# Fitting an antibody Fv to a DUF6894 protein

The surface considered here belongs to a DUF6894 domain-containing protein from Bradyrhizobium. It combines nonpolar side chains from helix and strands with several aspartates and glutamates, many of them in loops. All structures and binding outcomes below are computed, and experiments might show something different.

Target sequence: MQRYYFPMIHNGRLQPDGEGEMFGSADLASQYGASVARDIGGDPDYDRVSETVVLVFDGEGAEIARHVVQGD

Starting Fv: VH: EVQLVQSGPEVKKPGASIKVSCRASGYSFTSSKFTWVRQAPGQGLEWMGWIQVPNGLTNSAQKFQGRVTMTTDTSTSTAYMEVRSLRSDDTAVYYCARTPGPRIFSRYSMYWGQGTLVTVSS VL: DIVMTQSPLSLPVTLGQPASISCRSSRGLLDSGGYTFLNWFQQRPGQSPRRLIHNVSNRASGVPDRFSGSGSRTDFTLKISRVEAEDVGVYYCMQSLQDTYTFGQGTKVEIK

The predicted pose of the binder on its target:
Amino acid sequence: MQRYYFPMIHNGRLQPDGEGEMFGSADLASQYGASVARDIGGDPDYDRVSETVVLVFDGEGAEIARHVVQGD
Amino acid sequence: EVQLVQSGPEVKKPGASIKVSCRASGYSFTSSKFTWVRQAPGQGLEWMGWIQVPNGLTNSAQKFQGRVTMTTDTSTSTAYMEVRSLRSDDTAVYYCARTPGPRIFSRYSMYWGQGTLVTVSS
Amino acid sequence: DIVMTQSPLSLPVTLGQPASISCRSSRGLLDSGGYTFLNWFQQRPGQSPRRLIHNVSNRASGVPDRFSGSGSRTDFTLKISRVEAEDVGVYYCMQSLQDTYTFGQGTKVEIK
Repeated sequence: MQRYYFPMIHNGRLQPDGEGEMFGSADLASQYGASVARDIGGDPDYDRVSETVVLVFDGEGAEIARHVVQGD
Repeated sequence: EVQLVQSGPEVKKPGASIKVSCRASGYSFTSSKFTWVRQAPGQGLEWMGWIQVPNGLTNSAQKFQGRVTMTTDTSTSTAYMEVRSLRSDDTAVYYCARTPGPRIFSRYSMYWGQGTLVTVSS
Repeated sequence: DIVMTQSPLSLPVTLGQPASISCRSSRGLLDSGGYTFLNWFQQRPGQSPRRLIHNVSNRASGVPDRFSGSGSRTDFTLKISRVEAEDVGVYYCMQSLQDTYTFGQGTKVEIK
């Protein structure tokens, strides 16, 4: 188990994640990030002209994935 | 369409426990955070806690720690909340609500179940 | 925990007239990403709550534009420009900045 962080870039502005979530592997953390990005893109409150990216960082600050939100 | 369907109303005696279910559809269950809120008759909304899927992490209000358990069942897309050692002042409507993952994503839609009336009387 | 304080707690209004509800938080709700974690909920009689507004002033999908939010730092206001019969209910402000969410006491809006 290791802590991973899910900051978000929303219209060029960083939303940090100071708390993170525990996962057993980087693959699980990345899959979680992808699922969150899909849910945001399908959300009726998501502004369709927004540019949103869900980032995934490990506990050492390395970016291990990024998931562009696709509103549709 | 997102739907949260909760279990039906229940009457309990003091000292018993209650487990309320909240079945979700229309979202990826594994990216969900389920929040539990209660409302005593004629009173305001009171946050009880949340559970994060898939990791099972929880946080609860201090007054409920030690007697509230929140769980999920991914195979049935259902969240559960159990209150043990019920007292008459636990009489309330219990709501589940769903948002995407970490709290920084709470800016996106929040969907609510229809509520479950739990009456605790001797 | 962040304390959320609403006023008034009871608000009788005349149909077609404006209504205004205040909410004050015990600390600022703005995060470093420029989002203010202040929400407004409506609960009609016998119904589940629904979110009207997030980020102080952003209306949720399907919320009529007669509902507006304003404010900054710790002081926030929900306004209904022209109250309709369907607006009867209890309105709550709520902070989601911390993992321990908290609600205001609620403001009951009634038609007089």

Antibody residues carry the prefix VH or VL, and unprefixed residues belong to the target. Numbering is sequential along each chain and follows no antibody scheme. Each variant is made from, and compared with, the best design so far, called the incumbent. Initially this is the starting Fv, which cannot be placed reliably on the target.

## CDR-H2 and nearby loops

The mutation VH Asn55→Tyr, in CDR-H2, is computed to be favorable. The Fv now takes a defined position, with the new ring against Met1, Met22 and Phe23. A broad aromatic face probably suits these nonpolar side chains better than a small amide does. This variant becomes the incumbent.

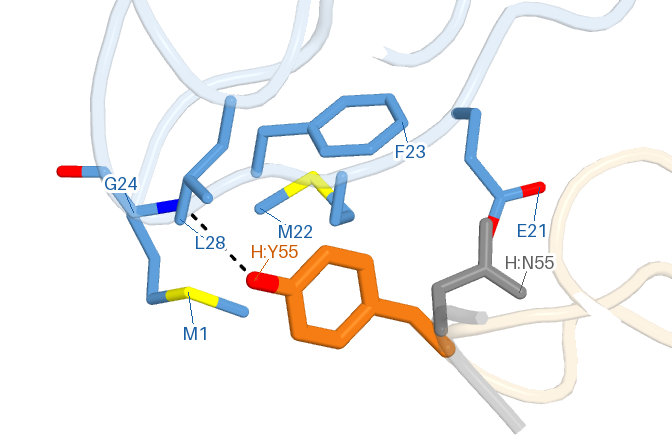
VH Asn55→Tyr is shown near Met1, Met22 and Phe23, with the old side chain gray, the new one orange and target residues blue. The close-ups each come from a single predicted structure, whose polar contacts are dashed; the text follows the consensus of the predictions, so the two can differ.

At the same position, VH Tyr55→Asp is computed to be unfavorable. The Fv's placement becomes uncertain again, plausibly because a short, charged side chain cannot replace the ring against the methionines. The tyrosine stays.

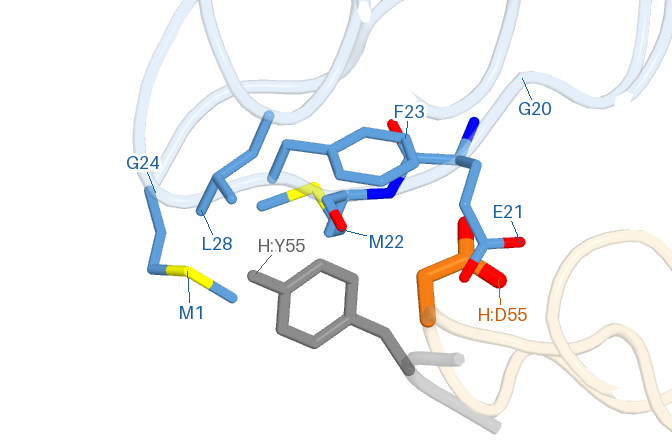
VH Tyr55→Asp is overlaid on the incumbent's pose, near Met1, Glu21, Met22 and Phe23.

Pairing VH Lys33→Asp in CDR-H1 with VL Ser32→Asn in CDR-L1 is computed to be strongly unfavorable. No reliable complex emerges. In the incumbent, VH Lys33 forms a salt bridge with Glu19, while VL Ser32 only grazes Pro16. Charge reversal beside a glutamate is the likelier cause, although neither mutation is tested alone. Both are discarded.

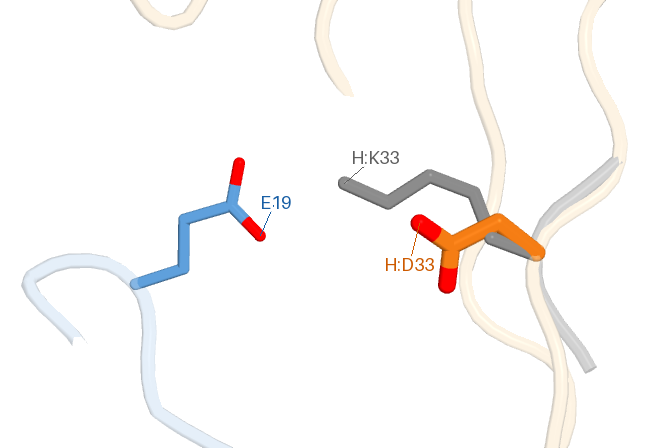
VH Lys33→Asp is overlaid on the incumbent's pose beside Glu19.

## The nonpolar patch and its border

Together, VH Ser31→Thr in CDR-H1 and VH Ile104→Val in CDR-H3 are computed to be favorable. Threonine keeps serine's hydrogen bond to Asp39 and its contacts with Tyr32 and Ser35, and, being a methyl group larger, also reaches Val36. The shorter valine still meets Gln15 but gives up Pro7 and Met8. Elsewhere, VH Leu57 gains contact with Glu21. A closer fit to the helix may explain the gain, but credit cannot be divided between the mutations. Both enter the incumbent.

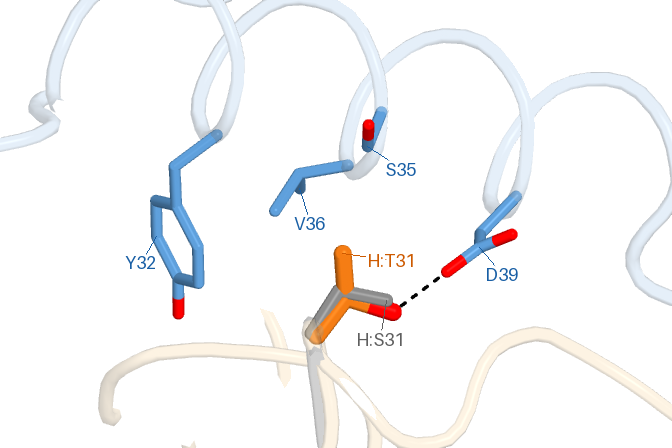
VH Ser31→Thr is shown with Tyr32, Ser35, Val36 and Asp39.

For VH Phe105→Tyr, in CDR-H3, the computed effect is strongly favorable. Either ring nestles among Phe6, Met8, Val36, Ile40 and Val54, but tyrosine also hydrogen-bonds to the backbone of Phe6 and Pro7. VH Pro54 additionally comes against Glu21. Burying a hydroxyl is usually costly unless it finds a partner, and here the target's backbone appears to supply one without disturbing the packing. The mutation is kept.

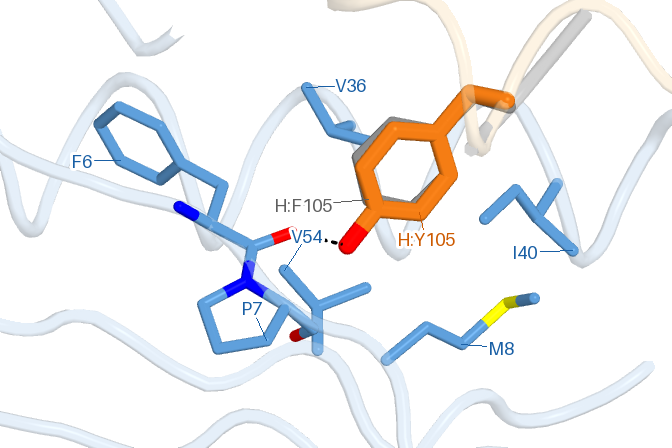
VH Phe105→Tyr is shown among Phe6, Pro7, Met8, Val36, Ile40 and Val54.

A variant carrying VH Gln52→Lys in CDR-H2 and VH Pro102→Leu in CDR-H3 is computed to be favorable. Lysine exchanges glutamine's hydrogen bond to the Gly20 backbone for salt bridges with Glu19 and Glu21. Where proline meets Asp17 and Tyr32, leucine covers Phe6, Glu19, Gly20 and Tyr32.

The effects spread: VH Tyr27 gains contact with Asp39 and a hydrogen bond to Asp43, and the VH Ser28 backbone bonds to Asp39. Meanwhile Glu19 loses its salt bridge to VH Lys33 and its contact with VH Trp50, and VH Pro54 leaves Glu21. Charge pairing and fuller packing may both contribute, and the pair is carried forward.

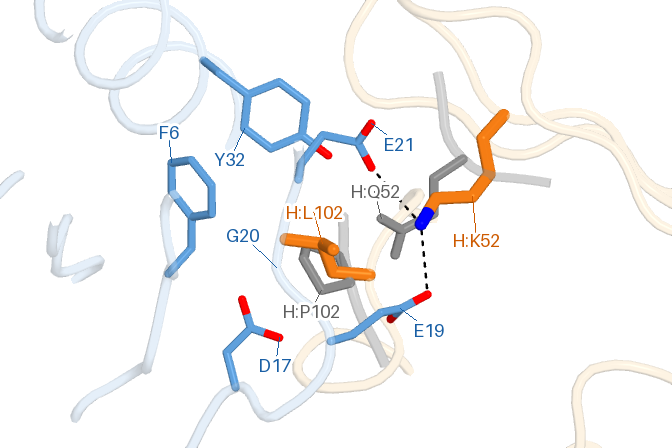
VH Gln52→Lys and VH Pro102→Leu are shown with Phe6, Asp17, Glu19, Gly20, Glu21 and Tyr32.

## The edges near Asp45 and Glu21

In CDR-L2, VL Ala60→Ser is computed to be neutral. Both side chains merely brush Asp45, so the added hydroxyl seems to have little to do. The incumbent keeps alanine.

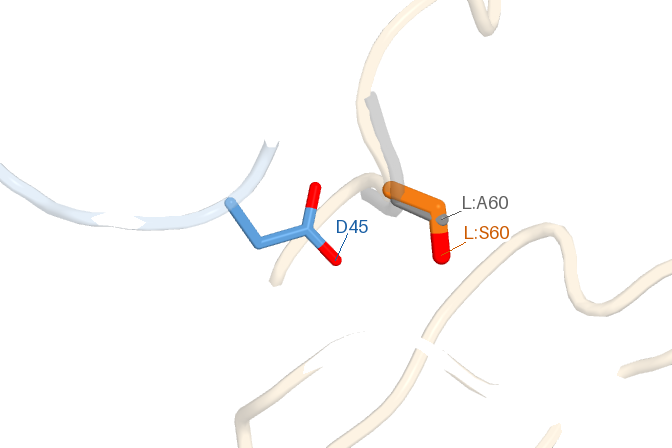
VL Ala60→Ser is shown beside Asp45.

Combining VH Tyr55→Leu with VL Ala60→His is computed to be unfavorable. Leucine touches Met1 and Met22, as the tyrosine now does, and histidine lies against Asp45 and hydrogen-bonds to it. VL Arg51 gains a salt bridge to Asp45, and VH Tyr105 regains a bond to the Pro7 backbone. However, VH Tyr108 loses Asp45, and VL Asp99 approaches the like-charged Glu19. These mixed changes do not clearly explain the result, though leucine may be a poor substitute for the broader ring. Neither mutation is kept.

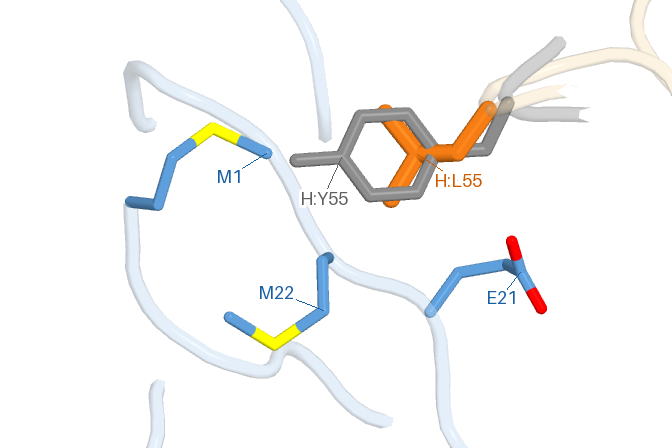
VH Tyr55→Leu is shown with Met1, Glu21 and Met22.

With VH Lys52→Arg and the CDR-H3 mutation VH Arg107→Gln, the computed outcome is essentially unchanged. The new arginine preserves the salt bridges to Glu19 and Glu21 and bonds to the Gly20 backbone, but it also nears the positive Arg3. Glutamine replaces packing against His10 with glancing contacts at Met8, His10, Gln15 and Asp45. Gains and losses may cancel, and the incumbent stands. The VH Tyr108 and VL Asp99 changes recur here, suggesting that they alone do not explain the preceding variant's decline.

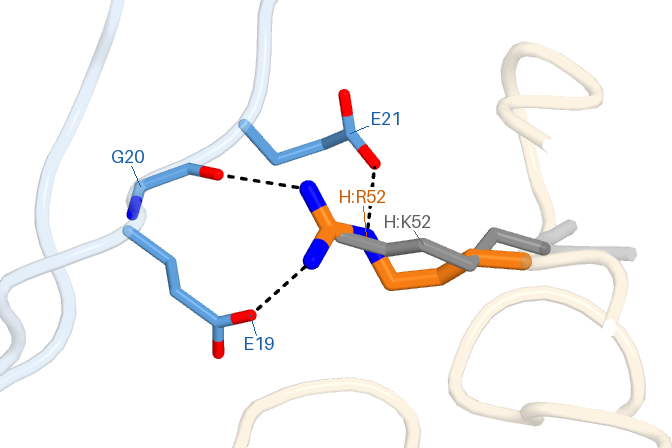
VH Lys52→Arg is shown with Glu19, Gly20 and Glu21.

## CDR-H1 and CDR-H3 along the helix and acidic loops

The reversion VH Thr31→Ser, joined by VH Tyr111→Asp in CDR-H3, is computed to be strongly unfavorable. Serine retains Tyr32 and the Asp39 hydrogen bond but lets go of Ser35 and Val36. VH Tyr111 only skims Pro44, and its replacement finds no lasting partner. VH Tyr27 also loses its packing on Asp39 and its bond to Asp43. Looser helix contact, added negative charge near an acidic surface, or both could be responsible. The variant is set aside.

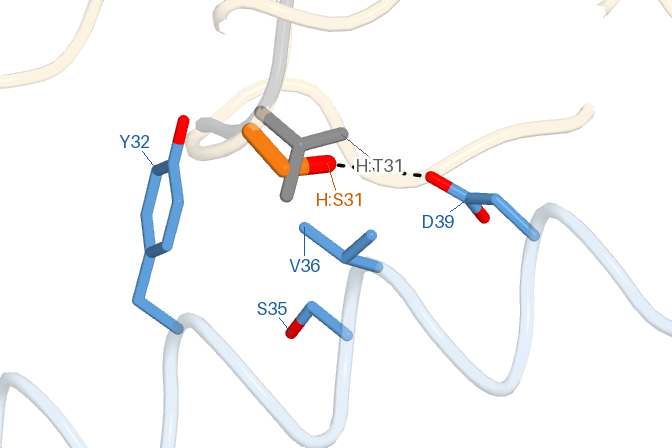
VH Thr31→Ser is shown with Tyr32, Ser35, Val36 and Asp39.

When VH Thr31→Ile accompanies VH Tyr108→Leu in CDR-H3, the result is computed to be highly unfavorable. Isoleucine maintains the helix packing but has no hydroxyl to offer Asp39. Leucine keeps tyrosine's contacts with Ile40 and Asp43 while losing Met8 and Asp45, and the bond from VH Tyr27 to Asp43 disappears. Either mutation could account for the decline, and neither is retained.

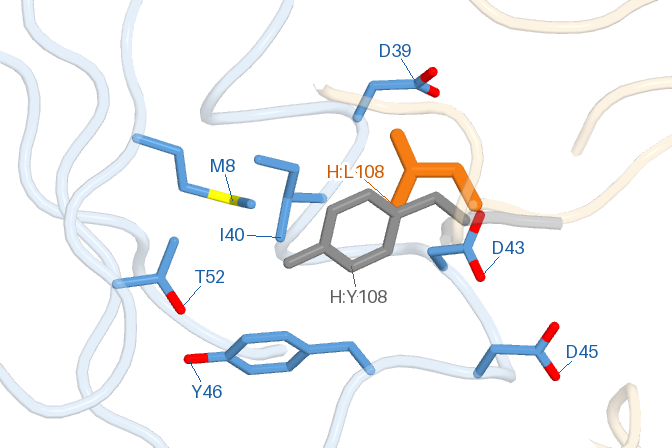
VH Tyr108→Leu is shown with Met8, Ile40, Asp43 and Asp45.

At the base of CDR-H3, VH Arg98→Asn is computed to be strongly unfavorable. Arginine forms a salt bridge with Asp39, whereas the short, neutral asparagine makes no persistent target contact, and the Fv docks differently. The bridge probably helps set the orientation, so arginine remains.

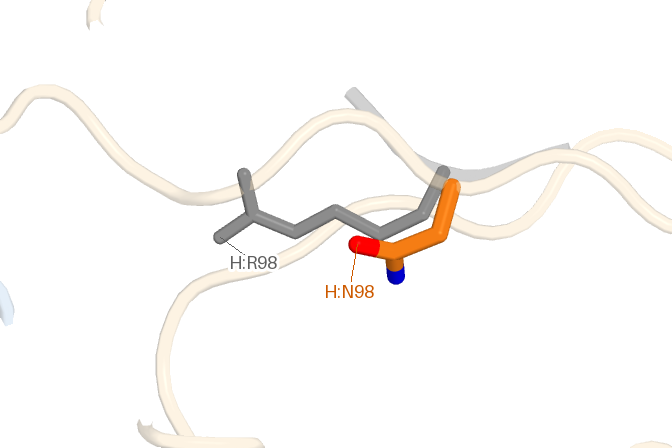
VH Arg98→Asn is shown with the incumbent superimposed on the variant's pose.

In CDR-H1, VH Tyr27→Asp and VH Ser28→Asp are jointly computed to be very unfavorable. The incumbent's tyrosine rests on Asp39 and Asp43 and hydrogen-bonds to the latter, while its serine bonds to Asp39 through both backbone and side chain. The variant cannot be placed with confidence, as might be expected when carboxylates face other carboxylates. Both mutations are dropped.

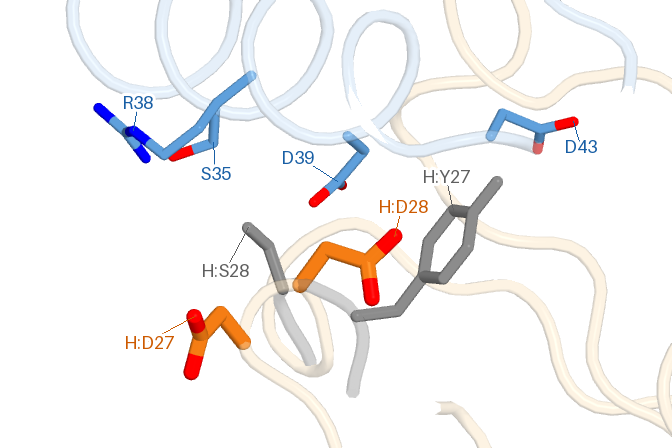
VH Tyr27→Asp and VH Ser28→Asp are overlaid on the incumbent's pose near Ser35, Arg38, Asp39 and Asp43.

The computed effect of VH Arg103→Gly, within CDR-H3, is strongly unfavorable. No dependable pose remains. The arginine bonds to Glu19 through its backbone, which glycine could also do, so that contact alone does not explain the loss. Glycine may make the loop too flexible, and it removes a positive charge near acidic residues. The incumbent is unchanged.

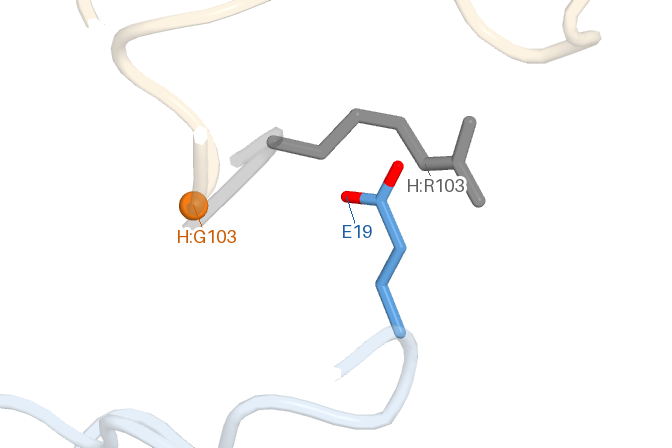
VH Arg103→Gly is overlaid on the incumbent's pose beside Glu19.

On its own, VH Tyr27→Glu is computed to be highly unfavorable. The ring's contacts with Asp39 and Asp43 vanish, glutamate finds no stable partner, and the Fv shifts position. Because VH Ser28 is untouched, exchanging this tyrosine for an acid is enough for a large predicted loss, probably through both lost packing and repulsion. Tyrosine is retained.

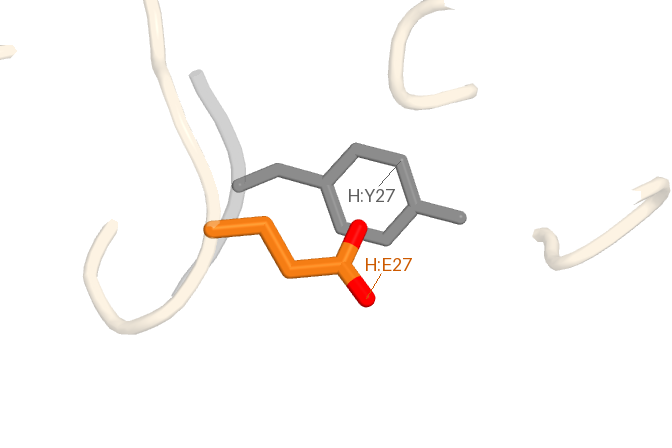
VH Tyr27→Glu is shown with the incumbent superimposed on the variant's pose.

In CDR-H3, VH Ser109→Ala is computed to be unfavorable. Alanine keeps the backbone hydrogen bond to Asp43 and touches Pro44, but serine's side-chain bonds to Asp43 and Asp45 are gone. VH Tyr108 again leaves Asp45, and VL Asp99 nears Glu19. A new salt bridge from VH Arg103 to Glu19 apparently cannot compensate for the missing hydroxyl, and serine stays.

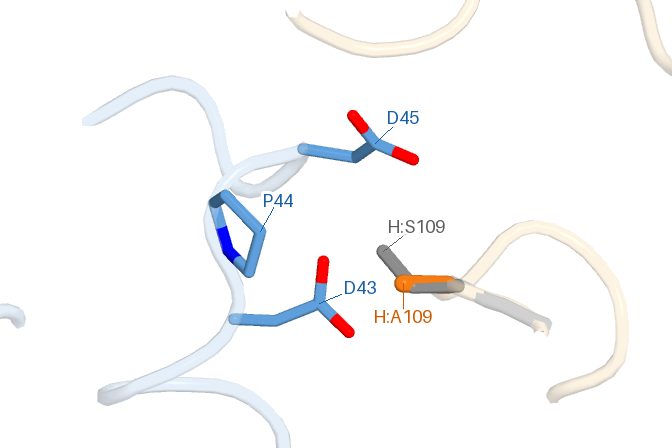
VH Ser109→Ala is shown with Asp43, Pro44 and Asp45.

## The interface as a whole

The best design carries VH Ser31→Thr, VH Gln52→Lys, VH Asn55→Tyr, VH Pro102→Leu, VH Ile104→Val and VH Phe105→Tyr. It is computed to be far more favorable than the starting Fv, and its interface is predicted with confidence. VL is unchanged and meets Pro44 and Asp45 through VL Ser61.

Final Fv: VH: EVQLVQSGPEVKKPGASIKVSCRASGYSFTTSKFTWVRQAPGQGLEWMGWIKVPYGLTNSAQKFQGRVTMTTDTSTSTAYMEVRSLRSDDTAVYYCARTPGLRVYSRYSMYWGQGTLVTVSS VL: DIVMTQSPLSLPVTLGQPASISCRSSRGLLDSGGYTFLNWFQQRPGQSPRRLIHNVSNRASGVPDRFSGSGSRTDFTLKISRVEAEDVGVYYCMQSLQDTYTFGQGTKVEIK

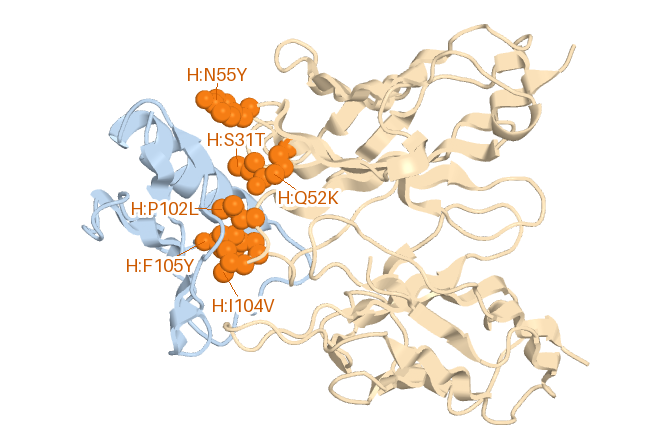
The final complex is shown with the target pale blue, the Fv pale orange and the side chains that differ from the start as orange spheres.

The predictions favor aromatic rings on the target's nonpolar surfaces. The clearest case is VH Tyr105, which packs between helix and strands while bonding to backbone, followed by VH Tyr55 against Met1 and Met22. VH Thr31, VH Leu102 and VH Tyr108 extend the packing, although their support comes only from paired mutations.

Around these rings, the predictions favor positive charges and hydrogen-bond donors facing the target's acids: lysine or arginine at VH position 52 for Glu19 and Glu21, VH Arg98 for Asp39, and the hydroxyls of VH Tyr27, VH Ser28, VH Thr31 and VH Ser109 along Asp39, Asp43 and Asp45. They argue against removing those donors, replacing VH Arg103 with glycine and, most consistently, adding acidic side chains opposite this already acidic surface.